Substitution variants of a nanobody against ribosomal protein S3AE

The starting design is a nanobody (VHH) modelled against ribosomal protein S3AE from Oxalobacteraceae, possibly just one domain of it.

Target sequence: MRIVDFEVRKECPPQLCDCERERLLDDAQADLSILRLNLTEEKRLLAHIEGIATYAQLQKLQLLLKSNLGVQLQIAPGGGEVRTVRGFQIRLLEQPGLCRKTRAAIPAAVRRCLAAHPEIAFAILNENDLLGGV

Starting nanobody: EVQLVESGGGLVQPGGSLTLSCAASGFSIINAGMMWYRQAPGKKRELVAGISSGGNTFYMDSVKGRFTISRDNAKNSVYLQMNSLRAEDTAVYYCAALIDRYEVLSFYWGQGTLVTVSS

Predicted complex (target, then binder):
Amino acid sequence: MRIVDFEVRKECPPQLCDCERERLLDDAQADLSILRLNLTEEKRLLAHIEGIATYAQLQKLQLLLKSNLGVQLQIAPGGGEVRTVRGFQIRLLEQPGLCRKTRAAIPAAVRRCLAAHPEIAFAILNENDLLGGV
Amino acid sequence: EVQLVESGGGLVQPGGSLTLSCAASGFSIINAGMMWYRQAPGKKRELVAGISSGGNTFYMDSVKGRFTISRDNAKNSVYLQMNSLRAEDTAVYYCAALIDRYEVLSFYWGQGTLVTVSS
């Protein structure tokens, strides 16, 4: 068992999670950063996400998720006609150690952030050139 | 069916004013983010102004102080008051909505209304 400088996330109930936590702990070469995200830290992260008020803050969150946890948050508008865009695709890339619950909770918090701050959603649309191009 | 219908566009001289209106149907705007975009010939659409469901407003820098967005949830409508109009404000103006519907966060906009600022 490897020694780390943080409290490792507790094992999830088998019926609720397929995150391969034990495989990570058994792999001497694995990056264990995702296991920093215990229940307390997840609650803090979700509150932080829902408190985001600017696009710059959301972009910084994406960078910090990657650098601190190895988590890749993807936000892209769905495809569609110029006059309508199907809903935003908000997801975490699958990876060892990422709980099924967390894969659902973080995108849901981002969706609530975008609903509260539509200027962020439109900045994402503009960056993806859906409103300017067609 | 979600529909956004803009009105109030027209020809106006520099320094003049117009009020654009957007009537929404097929959903309630009370929980939606509402925006105005514009597209000038040969340019990308750009965000002009927006108002969150909670009433917080935002504006692009070039219209700040000249344009005012407002919402009337009881009339299911959004407005853009445009003052001190300039030739650079000439564009088709689109009302847009960000809606959480059927557990999908979706974007809609209308057909647009033309504003021409010319001597």

Every structure and every effect on binding described here is a computed prediction, not a measurement. Numbering runs sequentially along each chain and follows no antibody scheme.

The nanobody sits across a helical surface of the target, where Met35 (CDR1), Tyr37 (framework), Phe58 (CDR2) and Ala96, Leu98 and Phe107 (CDR3) gather around target Pro118 and Phe122. Further along, Leu105 of CDR3 rests against target Arg111 and Leu114 and shares a main-chain hydrogen bond with Phe88, in a target strand. Nanobody Tyr108 and Trp109 reach the target's loops at Arg83, Thr84 and Leu131. This design is the first lead, and each variant is built on, and compared with, the current lead.

1. With p.Ser52Leu/p.Phe107Ile, the modelled interface deteriorates. In the lead, Ser52 of CDR2 only grazes target Ala116 and Pro118, while Phe107 lies against target Phe122 and Leu125. The variant cannot be placed reliably on the target. Leucine may crowd the helical surface, or isoleucine may cover less than the ring does, but the two effects cannot be separated. Neither substitution is kept.

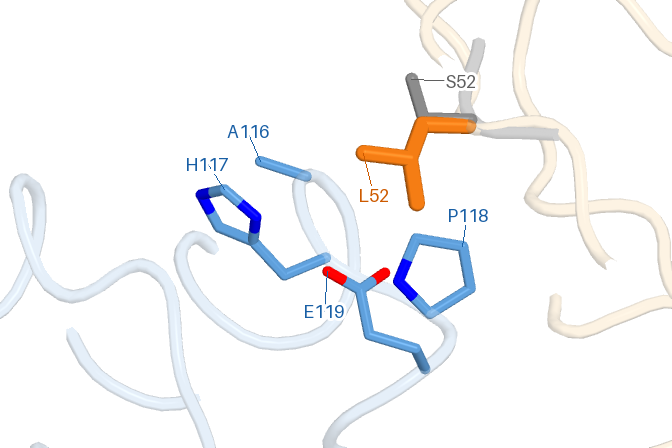
The p.Ser52Leu site, overlaid on the earlier pose, shows the old side chain in gray, the new one in orange and target Ala116, His117, Pro118 and Glu119 in blue. Each close-up shows one of several predicted models, with close polar atoms joined by dashes; the text goes by what most predictions agree on, which may be fewer bonds.

2. The predicted effect of p.Leu98Lys is neutral. Leucine meets target Pro118 and Ala121, whereas lysine merely brushes Ala123 and Asn126 in a shifted pose. Nanobody Asn56 now reaches target Leu125, and nanobody Phe58 and Tyr59 engage target Arg83. These gains may offset the lost nonpolar contact. The current lead stands.

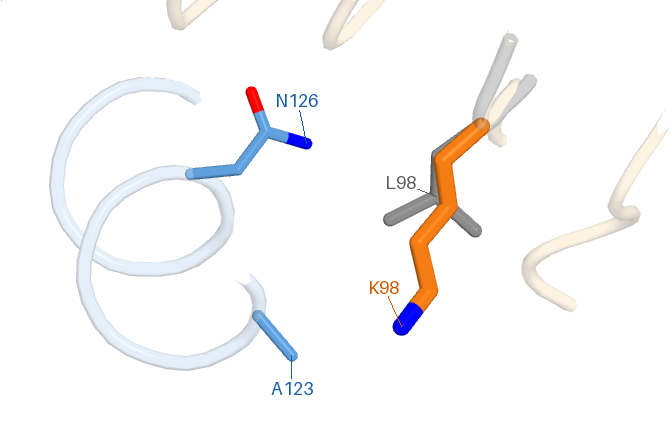
Position 98 is shown for p.Leu98Lys with target Ala123 and Asn126, the old binder overlaid on the new pose.

3. With p.Met35Ala, the modelled interface improves. Methionine touches both target Pro118 and Phe122, and alanine retains only Phe122. The pose shifts, however: nanobody Tyr37 hydrogen-bonds to the Phe122 backbone, and Asp100 of CDR3 gains a salt bridge with target Arg111 and contact with Ala115. The smaller side chain plausibly lets the nanobody settle into these interactions. This variant becomes the current lead.

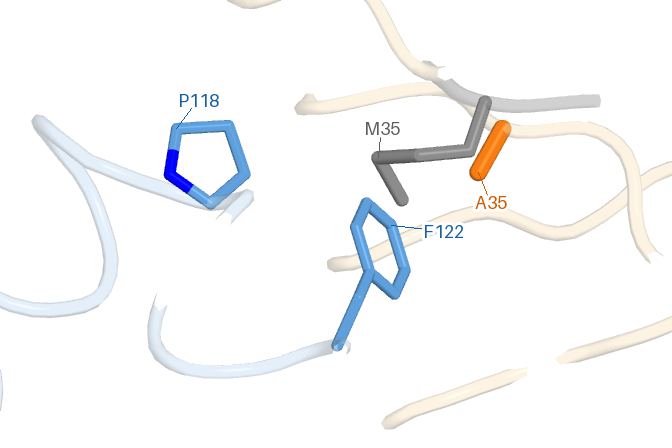
The p.Met35Ala substitution is drawn beside target Pro118 and Phe122.

4. For p.Phe58Arg/p.Glu103Trp, the predicted effect is strongly negative. In the lead, Phe58 covers target Pro118 and Glu119, and Glu103 of CDR3 lies against target Arg111. No dependable pose emerges for the variant. Losing a flat aromatic surface could be responsible, as could replacing an acid beside arginine with a bulky ring. Both substitutions are dropped.

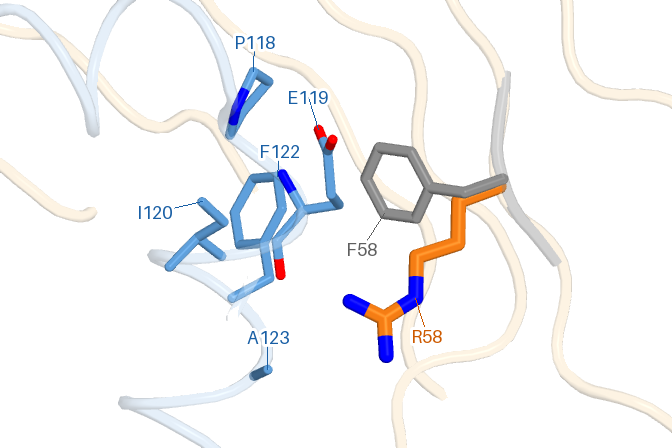
Overlaid on the earlier pose, p.Phe58Arg appears with target Pro118, Glu119, Ile120, Phe122 and Ala123.

5. The pair p.Ser52Ala/p.Leu105Phe has a negative predicted effect. Residue 52 touches target Pro118 either way. Phe105 preserves the main-chain bond to target Phe88 and contact with Phe88 and Leu114, and it reaches Ile90 and Arg111. Both residue 105 and nanobody Asp100, however, lose target Ala115. The larger ring may nudge CDR3 off that part of the helix, though loss of the serine hydroxyl could also contribute. The lead is unchanged.

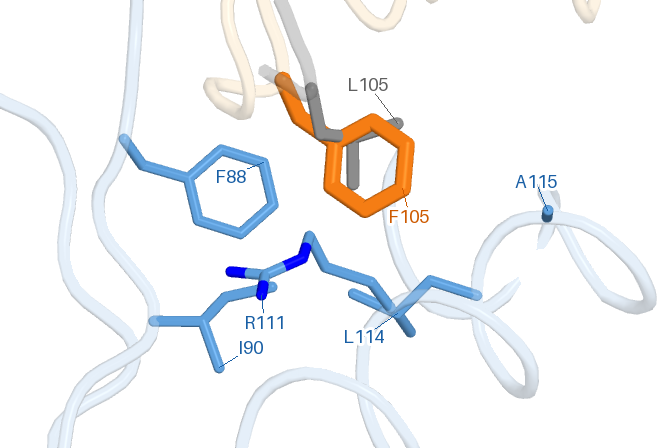
The p.Leu105Phe substitution is shown among target Phe88, Ile90, Arg111, Leu114 and Ala115.

6. With p.Phe58Leu/p.Leu98Val, the modelled interface deteriorates sharply. In the current lead, Leu98 sits among target Phe88, Pro118, Ala121 and Phe122, with nanobody Phe58 over Pro118 and Glu119. The variant's placement is uncertain. Both replacements are hydrophobic but smaller, which suggests that reach and shape matter at one or both positions. Neither is carried forward.

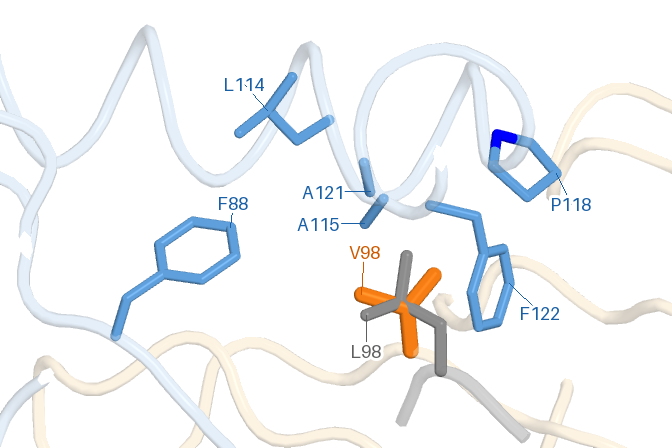
Target Phe88, Leu114, Ala115, Pro118, Ala121 and Phe122 are drawn around p.Leu98Val.

7. After p.Phe107Ser, the modelled interface is about as good as before. Phe107 contacts target Phe122 and Leu125 and forms a main-chain bond with Arg86. Serine has no consistent partner, and the nanobody adopts a different pose. The contacts do not explain why this costs so little, and the result does not show that the ring is dispensable in the original pose. Phe107 stays.

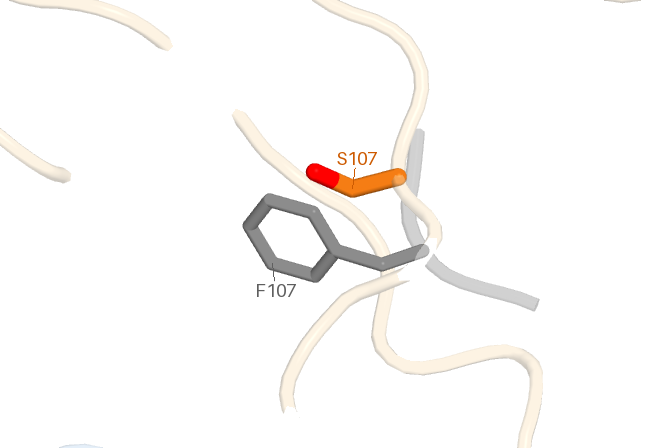
The p.Phe107Ser site is shown with the old binder overlaid on the new pose and no target residue near enough to draw.

8. The predicted effect of p.Ala35Arg is strongly negative. Ala35 lies directly against target Phe122, and with arginine the nanobody finds no convincing position. A long, charged side chain probably has neither room nor a polar partner on this nonpolar patch. The current lead retains alanine.

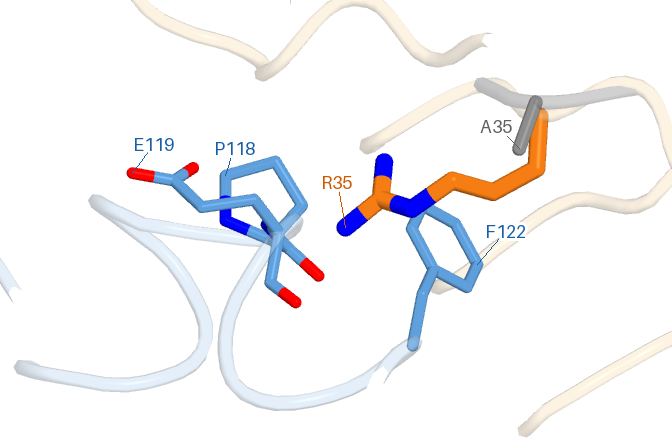
Target Pro118, Glu119 and Phe122 accompany p.Ala35Arg, overlaid on the earlier pose.

9. With p.Leu105Tyr, the modelled interface deteriorates markedly. Leucine fits between target Phe88, Leu114 and Ala115 while its backbone pairs with that of Phe88. The tyrosine variant has no reliable pose. Taken with variant 5, this suggests that an aromatic ring suits the site poorly, and burying a hydroxyl may add a further cost. Leu105 stays.

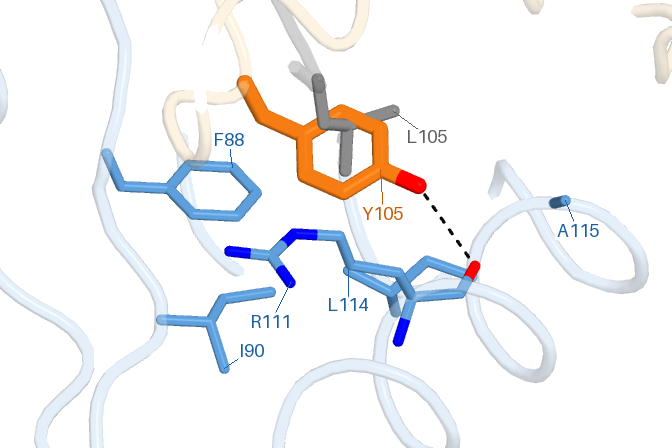
The p.Leu105Tyr substitution appears with target Phe88, Ile90, Arg111, Leu114 and Ala115.

10. For p.Ser52Asp, the predicted effect is positive. Aspartate touches target Pro118 just as serine does, and it brings a negative charge close to target Glu119, which would ordinarily be unfavorable. The contacts therefore leave the gain unexplained. The variant, carrying Ala35 and Asp52, becomes the current lead.

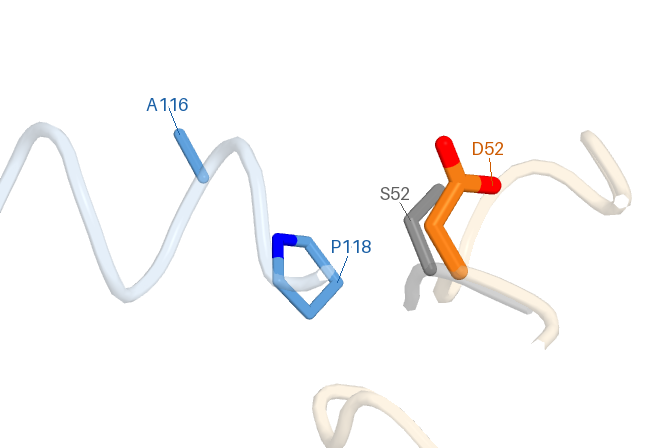
The p.Ser52Asp substitution is drawn next to target Ala116 and Pro118.

11. Introducing p.Gly33Phe has a neutral predicted effect. Glycine in CDR1 scarcely reaches target Pro118 and Phe122, whereas the ring rests on Pro118. Nanobody Tyr37 moves its hydrogen bond from the backbone of target Phe122 to that of Gly132, and framework Arg45 replaces Leu47 in bonding to target Asn126. Nanobody Ala35 also loses Phe122. Gains and losses appear to cancel, and Gly33 is kept.

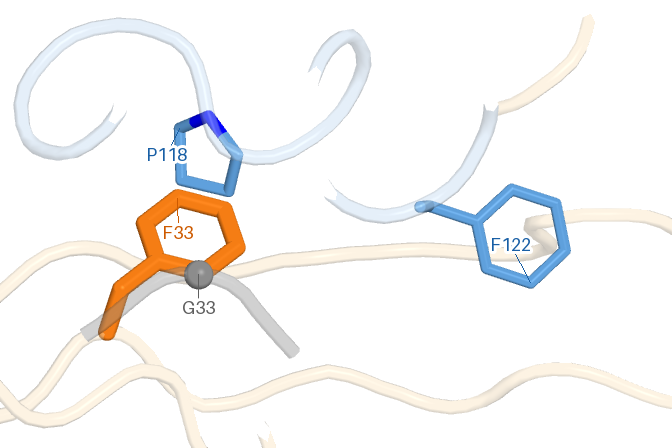
Target Pro118 and Phe122 are shown with p.Gly33Phe.

12. With p.Gly54Asp, the modelled interface holds level. Neither glycine nor aspartate at this CDR2 position has a lasting contact with the target, which may be why the charge is tolerated. Nanobody Leu98 picks up target Phe88 without evident benefit. The current lead stands.

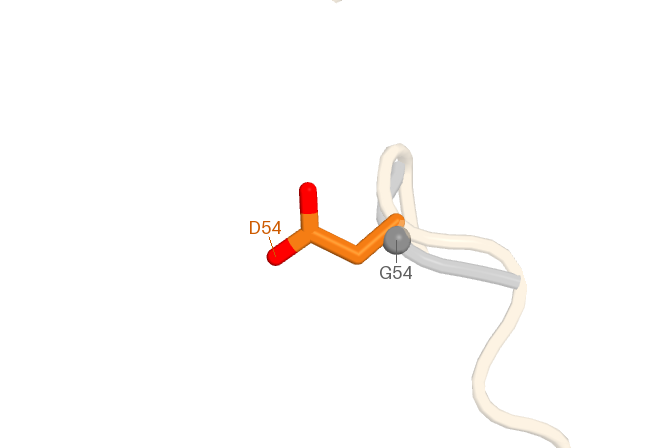
The p.Gly54Asp site is shown with no target residue within drawing distance.

13. The predicted effect of p.Ser106Asp is negative. Serine in CDR3 skims the target strand at Val85, Arg86 and Gly87. Aspartate settles against Val85 and shows no salt bridge with Arg86. A carboxylate beside a nonpolar side chain may lose water contacts without compensation. Ser106 is retained.

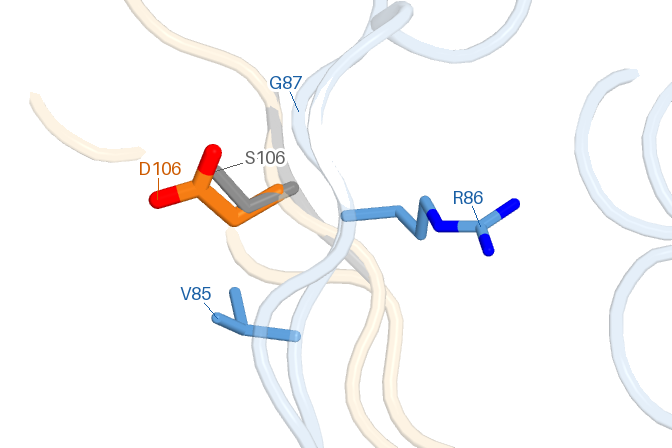
The p.Ser106Asp substitution is drawn alongside target Val85, Arg86 and Gly87.

14. With p.Ala35Met/p.Gly54Asp, the modelled interface improves. The restored methionine touches target Pro118, where alanine touches Phe122, and Asp54 still has no steady partner. Nanobody Tyr37 switches its hydrogen bond from target Phe122 to the Gly132 backbone, while framework Gln39 meets target Gly133 and bonds to the Val134 backbone. Nanobody Leu47 loses its bond to target Asn126, and Asp52 leaves target Pro118. Asp54 alone is neutral in variant 12, which points to methionine or the combination, but methionine is not tested alone on this lead. Given variant 3, the preference at position 35 seems to depend on the surrounding sequence. Both substitutions enter the current lead.

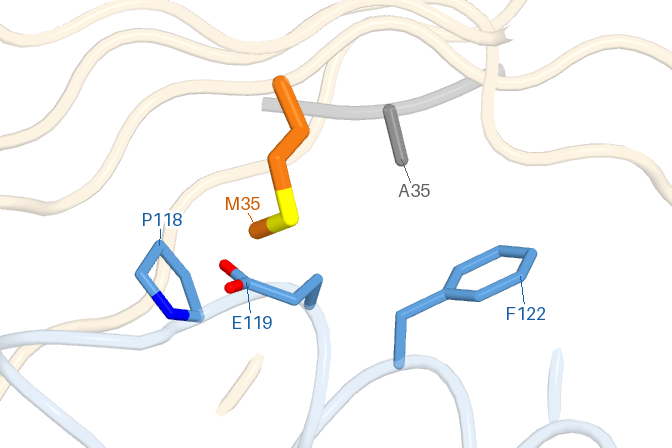
The p.Ala35Met substitution appears with target Pro118, Glu119 and Phe122.

15. For p.Leu98Asn/p.Leu105Tyr, the predicted effect is strongly negative. In the lead, Leu98 contacts target Leu114, Pro118 and Ala121, and Leu105 contacts target Phe88, Arg111 and Leu114. The variant cannot be positioned with confidence. Asparagine is a poor chemical match for that nonpolar surface, but Tyr105 alone is very damaging in variant 9, so the share due to Asn98 is unknown. Neither is kept.

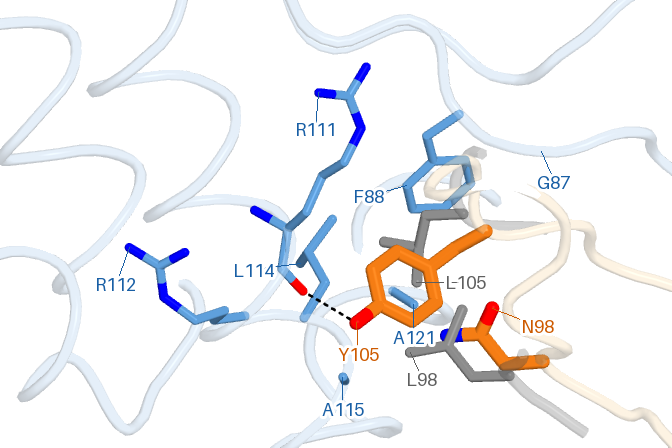
The p.Leu98Asn/p.Leu105Tyr pair is shown with target Gly87, Phe88, Arg111, Arg112, Leu114, Ala115 and Ala121.

The best design of the series is variant 14: EVQLVESGGGLVQPGGSLTLSCAASGFSIINAGMMWYRQAPGKKRELVAGIDSDGNTFYMDSVKGRFTISRDNAKNSVYLQMNSLRAEDTAVYYCAALIDRYEVLSFYWGQGTLVTVSS

With Met35 restored, it differs from the start only by p.Ser52Asp/p.Gly54Asp. Its modelled interface is far better than the starting one and is predicted with moderate confidence.

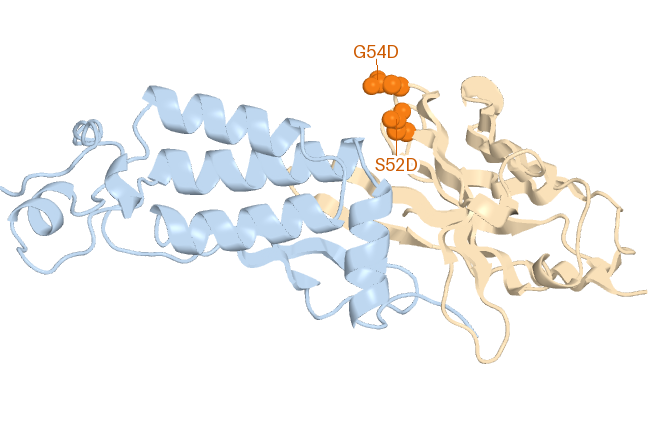
The whole final complex shows the target in pale blue and the nanobody in pale orange, with the changed side chains, Asp52 and Asp54, as orange spheres.

Against this target, the predictions favor a binder that covers the helical patch of Leu114, Pro118, Ala121, Phe122 and Leu125 with well-fitted nonpolar side chains. In the nanobody, that means leucine at 105 and, in this pose, leucine at 98 and phenylalanine at 58 and 107. The case for the last three is less firm, since the losses there come from paired substitutions, and Lys98 and Ser107 are each tolerated in altered poses. Position 35 takes alanine or methionine, depending on context.

Around that core, the favored design pairs the backbones of nanobody residues 105, 107 and 109 with target Phe88, Arg86 and Thr84. Nanobody Asp100 and Arg45 form salt bridges with target Arg111 and Asp129, respectively, and framework Tyr37 and Gln39 hold the target's Gly132 to Val134 tail, although no variant tests these four nanobody residues. Aspartate is favored at nanobody position 52 and accepted at 54, with no direct contact to explain the benefit. The predictions argue against arginine at 35, aspartate at 106, aromatic rings at 105 (tyrosine most clearly), and shrinking 58 and 98 together.